The starting design is a nanobody (VHH) of 126 residues, modelled against the Tyr recombinase domain of the tyrosine recombinase XerC from Escherichia coli O45:K1. All structures and substitution effects here are computed, not measured.

Target sequence: HLPKNIDVDDMNRLLDIDINDPLAVRDRAMLEVMYGAGLRLSELVGLDIKHLDLESGEVWVMGKGSKERRLPIGRNAVAWIEHWLDLRDLFGSEDDALFLSKLGKRISARNVQKRFAEWGIKQGLNNHVHPHKLRHSFATHMLESSGDLRGVQELLGHANLSTTQIYTHLDFQHLASVYD

Starting design: EVQLVESGGGVVQPGGSLRLSCAASGFSESSRNMHWVRQAPGKGPEWVSSISYEPDIQLYADSVKGRFTISRDNSKNTLYLQMNSLRPEDTALYYCARTHRNRGGYSRSRRRLKYSSQGTLVTVSS

Numbering is sequential along each chain and follows no antibody scheme. The binder sits mainly on a helical stretch of the target from Trp80 to Leu90. Binder Asn33, His35 and Thr99 hydrogen bond to target Asp86. Binder Arg101 forms a salt bridge with target Glu82, and binder Arg111 with target Asp86 and Asp89. The binder's Trp47, Ile57, Leu59 and Leu113 cover largely nonpolar surface nearby.

## Mutant 1

The substitutions are Thr99 to Lys, Tyr106 to Trp and Arg108 to His. Thr99 hydrogen bonds to target Asp86, Tyr106 grazes target Ile49 and Leu54, and Arg108 bonds to the target backbone at Ser93 and Asp95.

The mutant comes out far behind the start in the prediction. It has no reliable pose, so neither new contacts nor a cause can be assigned.

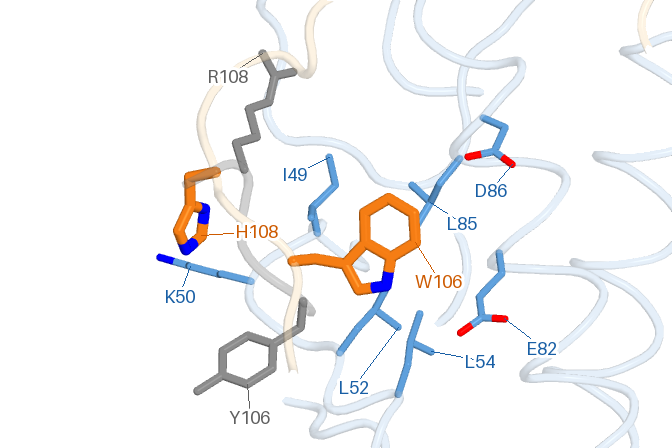
Tyr106 to Trp and Arg108 to His near target Ile49, Leu52 and Leu54, with old side chains gray, new ones orange and target residues blue. Throughout, dashed lines are the polar contacts of just the one model drawn; the discussion ignores those that don't recur across predictions.

## Mutant 2

Arg108 to Thr is tried alone. Besides its hydrogen bonds, Arg108 holds a positive charge close to target Arg88.

This is expected to enhance affinity, and the mutant becomes the running best. The pose shifts, Thr108 just brushes target Leu52, and binder Leu59 gains packing against target Asn20 and Asp21. Relief of charge repulsion may outweigh the lost bonds.

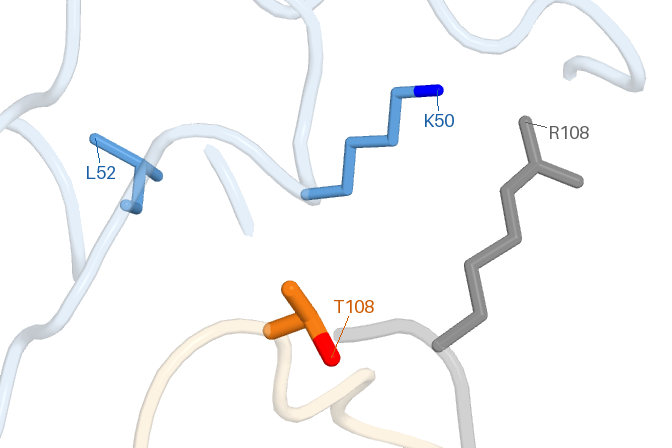
Arg108 to Thr near target Lys50 and Leu52, with the old binder laid onto the new pose.

## Mutant 3

Ser107 to Gly, Arg111 to Tyr and Leu113 to Ile come together. Ser107 has no lasting contact, Arg111 lies against target Leu85 and pairs with Asp86, and Leu113 rests on target Asp89 and Leu90.

The prediction puts this mutant ahead, and all three are carried forward. In a shifted pose, Gly107 grazes target Ile49, Tyr111 stays on target Leu85, and Ile113 keeps the leucine's packing while adding a backbone hydrogen bond to target Asp89. A better fit along the helix is plausible, though no single substitution can take the credit.

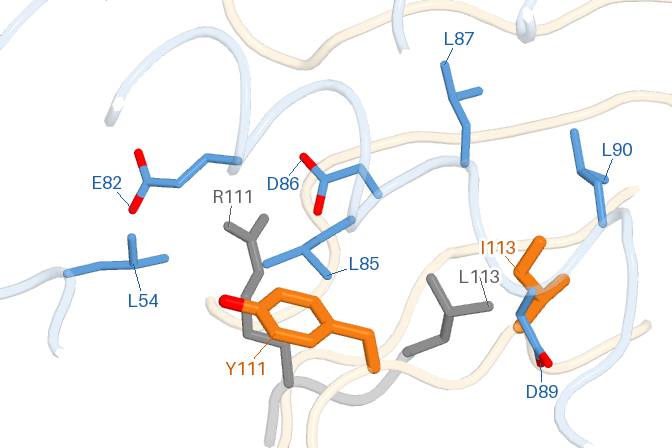
Arg111 to Tyr and Leu113 to Ile with target Leu85, Asp86, Asp89 and Leu90.

## Mutant 4

The only substitution is Asp56 to Ser, at a residue that lightly touches target His83.

By the model, the mutant is far less likely to bind than the running best. Ser56 makes no stable contact, and binder Leu59 trades target Asn20, Asp21 and Pro22 for Val25. The effect may be indirect, since the contacts of position 56 do not explain its size.

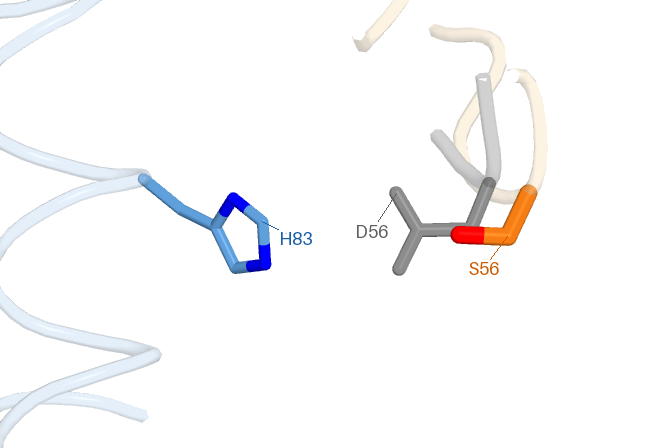
Asp56 to Ser beside target His83.

## Mutant 5

This mutant carries Glu54 to Tyr, Ile57 to Tyr and Ile113 to Phe. Glu54 skims target His83, Ile57 lies on target Trp80 and His83, and Ile113 holds target Asp89 and Leu90.

The set is expected to reduce affinity sharply. The binder moves, and although both tyrosines find contacts, Phe113 has no steady partner. The ring may be too bulky for the isoleucine's site.

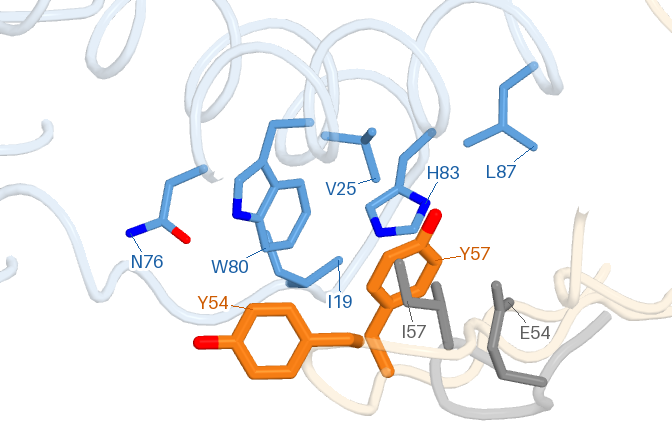
Ile57 to Tyr and Glu54 to Tyr with target Ile19, Val25, Trp80 and His83.

## Mutant 6

Thr99 to Tyr replaces a residue that sits against target Asp86 and hydrogen bonds to its backbone.

The mutant falls far behind in the prediction, with no dependable pose. Together with the lysine in mutant 1, this suggests there is room here only for a small side chain.

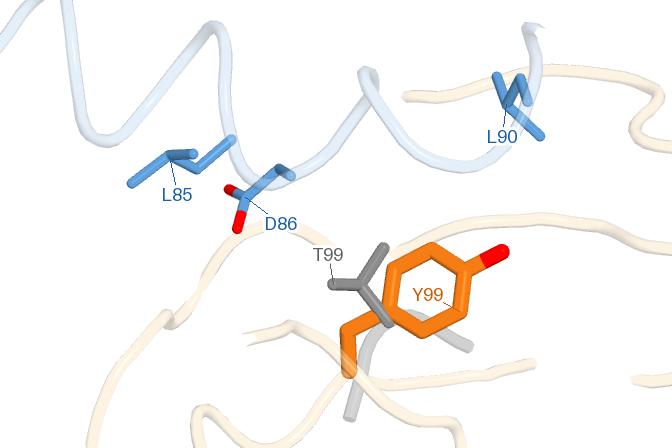
Thr99 to Tyr with target Leu85, Asp86 and Leu90.

## Mutant 7

Ser28 to Thr joins Asp56 to Asn and Ile113 to Phe. Ser28 has no regular partner, Asp56 grazes target His83, and Ile113 rests on target Asp89 and Leu90.

Binding is much less likely, by the model, and no clear pose emerges. Phe113 is again a suspect, but so is the change at position 56.

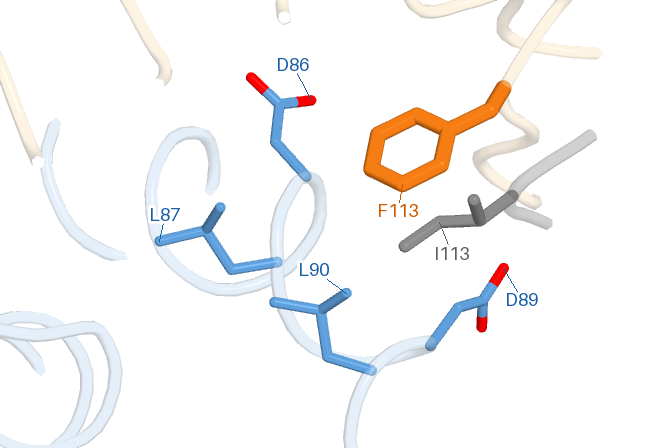
Ile113 to Phe with target Asp86, Leu87, Asp89 and Leu90.

## Mutant 8

The substitutions are Asn33 to Arg, Asp56 to His and Ile57 to Tyr. Asn33 lies against target Asp86, Asp56 near target His83, and Ile57 on target Trp80 and His83.

Predicted affinity is about unchanged, and the running best stays. Arg33 extends its packing to target Leu87, and Tyr57 to target Ile19, without net benefit. In this combination, at least, Asp56 is replaceable and Tyr57 tolerated.

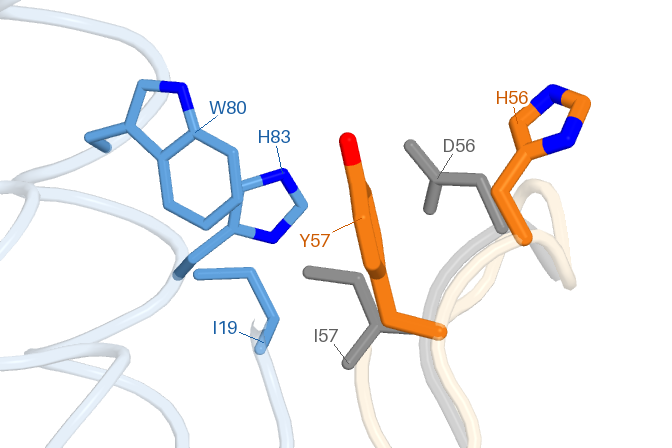
Ile57 to Tyr and Asp56 to His with target Ile19, Trp80 and His83.

## Mutant 9

Glu29 to Phe, Arg32 to Ser and Ser109 to Phe are combined. Of the old residues, only Arg32 has even a light contact, with target Asp86.

A large loss of affinity is predicted, and the binder cannot be placed reliably. Such sparse contacts do not account for the result.

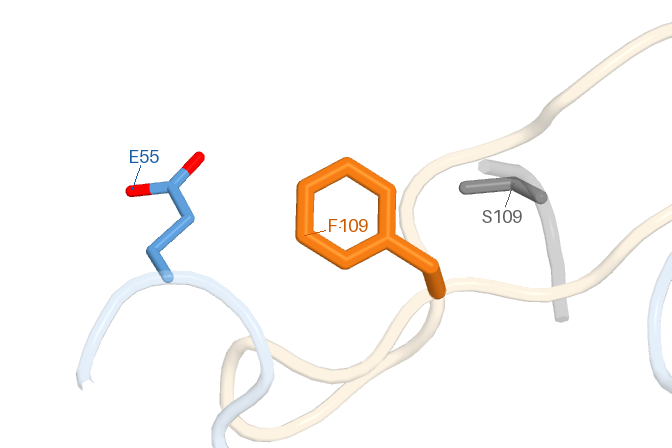
Ser109 to Phe near target Glu55, with the old binder laid onto the new pose.

## Mutant 10

This mutant has Tyr111 to Leu, Ile113 to Val and Tyr115 to Leu. Tyr111 covers target Leu85, Ile113 meets target Asp89 and Leu90, and Tyr115 brushes that same Leu90.

It trails the running best by a wide margin in the prediction and has no trustworthy pose. Shrinking all three side chains may remove too much packing along the helix.

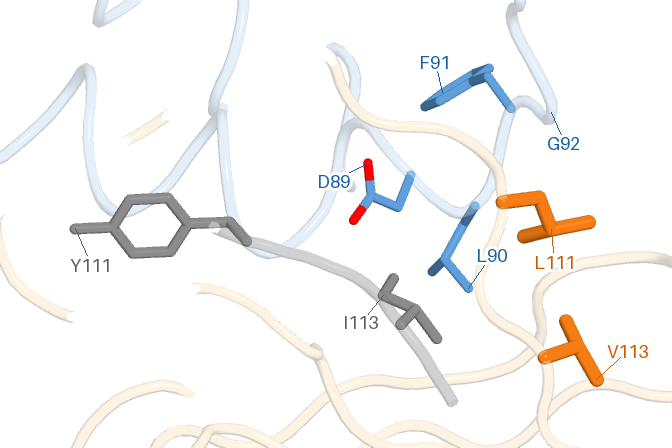
Tyr111 to Leu and Ile113 to Val near target Asp89, Leu90 and Phe91, with the old binder laid onto the new pose.

## Mutant 11

Leu59 to Tyr accompanies Arg110 to Gln and Arg112 to Lys. Leu59 touches target Ile19 through Pro22 and Leu87, Arg110 leans on target Ile49, and Arg112 forms a salt bridge with target Asp89.

The combination is expected to reduce affinity. Tyr59 swaps target Ile19 for Val25, Gln110 loses contact, and Lys112 only grazes target Asp89. Binder Ile57 also leaves target Trp80 and His83, perhaps displaced by the larger residue at 59.

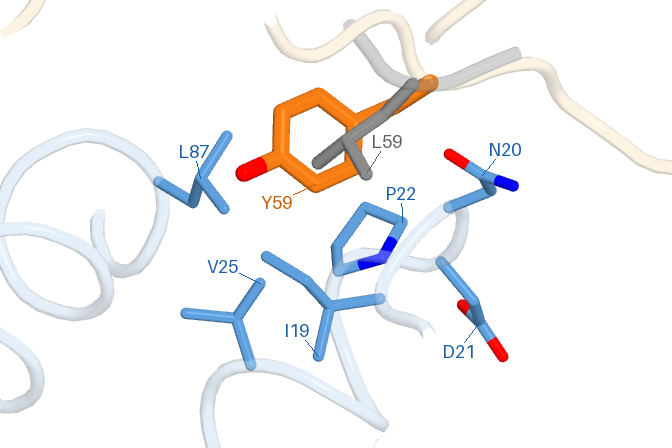
Leu59 to Tyr with target Ile19 through Pro22, Val25 and Leu87.

## Mutant 12

The substitutions are Ile57 to Tyr, Arg110 to Tyr and Tyr111 to Glu. Ile57 contacts target Trp80 and His83, Arg110 target Ile49, and Tyr111 target Leu85.

The model rates this mutant far less likely to bind. In a shifted pose both new tyrosines pack broadly, but Glu111 leaves target Leu85 and scarcely reaches Asp89. A carboxylate probably suits this acidic stretch poorly.

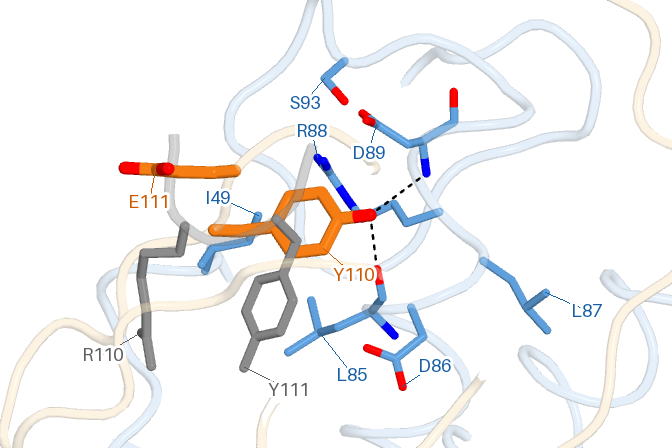
Arg110 to Tyr and Tyr111 to Glu with target Ile49, Leu85 and Asp89.

## Mutant 13

His35 to Lys alters a residue now in only light contact with target Asp86, Leu87 and Leu90.

The prediction places it far behind. Lys35 bonds to the backbone of target Asp86 and pairs with Asp89, but the pose shifts, taking binder Trp47 off target Leu90 and binder Ile57 off target Trp80. The salt bridge seems to come at the cost of more valuable packing.

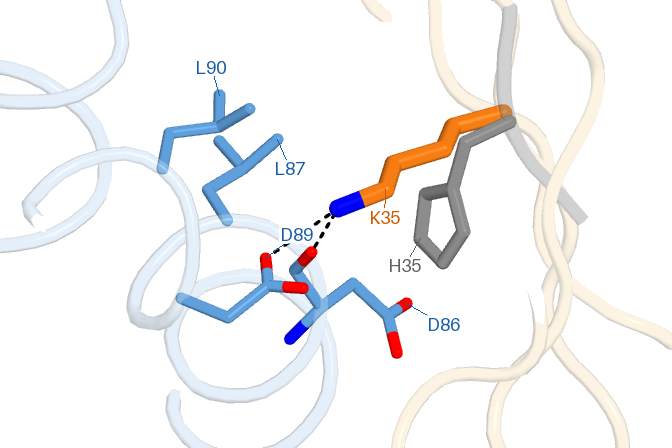
His35 to Lys with target Asp86, Asp89 and Leu90, the old binder laid onto the new pose.

## Mutant 14

His35 to Leu, Arg101 to Tyr and Arg112 to His are made together. His35 skims target Asp86, Leu87 and Leu90, while the arginines now pair with target Asp86 and Asp89, respectively.

The mutant comes out about level in the prediction and is not kept. With the pose shifted, Leu35 stays peripheral and His112 loses contact. Tyr101 lies against target Leu54, Glu82 and Leu85 and hydrogen bonds to Glu82, which may offset the lost salt bridges.

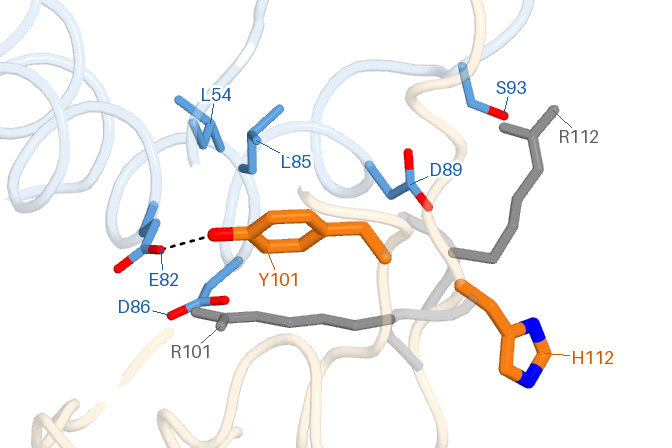
Arg101 to Tyr and Arg112 to His with target Leu54, Glu82, Leu85 and Asp89.

## Mutant 15

Asn33 to Ala comes with Arg110 to Leu and Arg112 to Lys. Asn33 rests on target Asp86, Arg110 on target Ile49, and Arg112 pairs with target Asp89.

These substitutions are expected to enhance affinity and are kept. Ala33 still touches target Asp86, Leu110 has no stable contact, and Lys112 only brushes target Asp89. Binder Arg32 takes over from Arg101 in the salt bridge to target Asp86, and binder Tyr111 gains a hydrogen bond to target Glu82. The smaller alanine may allow this rearrangement, but it is not tested alone.

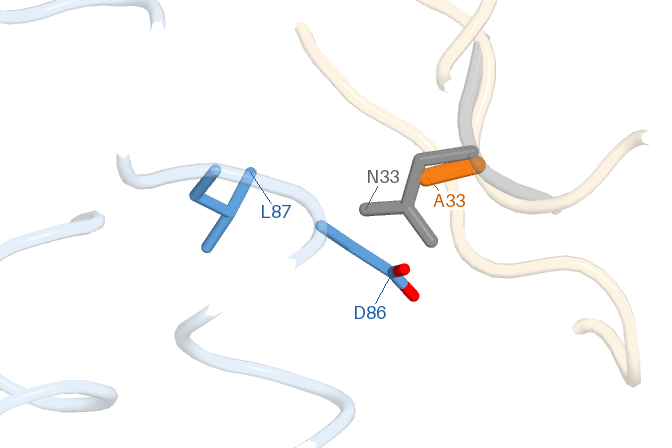
Asn33 to Ala with target Asp86 and Leu87.

## The final design

Mutant 15 is the overall best, far ahead of the start in the prediction and with a confidently modelled interface. It carries Asn33 to Ala, Ser107 to Gly, Arg108 to Thr, Arg110 to Leu, Arg111 to Tyr, Arg112 to Lys and Leu113 to Ile.

Final sequence: EVQLVESGGGVVQPGGSLRLSCAASGFSESSRAMHWVRQAPGKGPEWVSSISYEPDIQLYADSVKGRFTISRDNSKNTLYLQMNSLRPEDTALYYCARTHRNRGGYGTSLYKIKYSSQGTLVTVSS

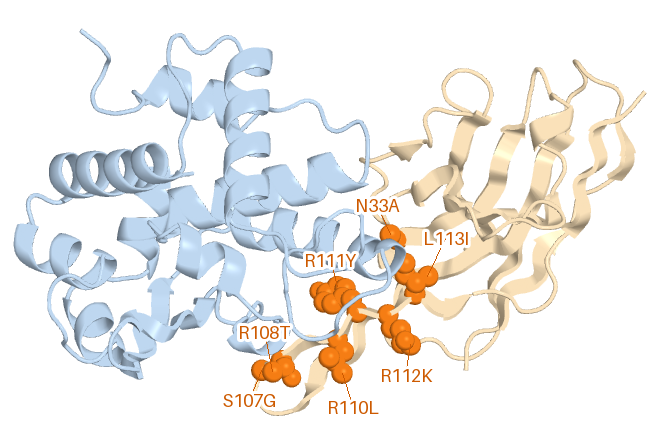
The whole final complex, with the target pale blue, the binder pale orange and side chains that differ from the start as orange spheres.

The predictions favor a binder that meets target Asp86 with small side chains at 33 and 99, while Arg32 and Arg101 pair with target Asp86 and Glu82. Tyrosine suits position 111, offering a ring to target Leu85 and a hydrogen bond to Glu82, and isoleucine at 113 fits target Asp89 and Leu90. Nonpolar packing completes the interface: Trp47 on target Pro22 and Leu90, Ile57 on target Trp80 and His83, and Leu59 on target Ile19 through Pro22 and Leu87.

In the predictions, single substitutions argue against bulk at binder position 99, lysine at 35, serine at 56 and arginine at 108 beside target Arg88. Combined mutants also caution, less firmly, against phenylalanine at 113, glutamate at 111 and tyrosine at 59. The model tends to favor preserving the existing packing over adding contacts that displace it.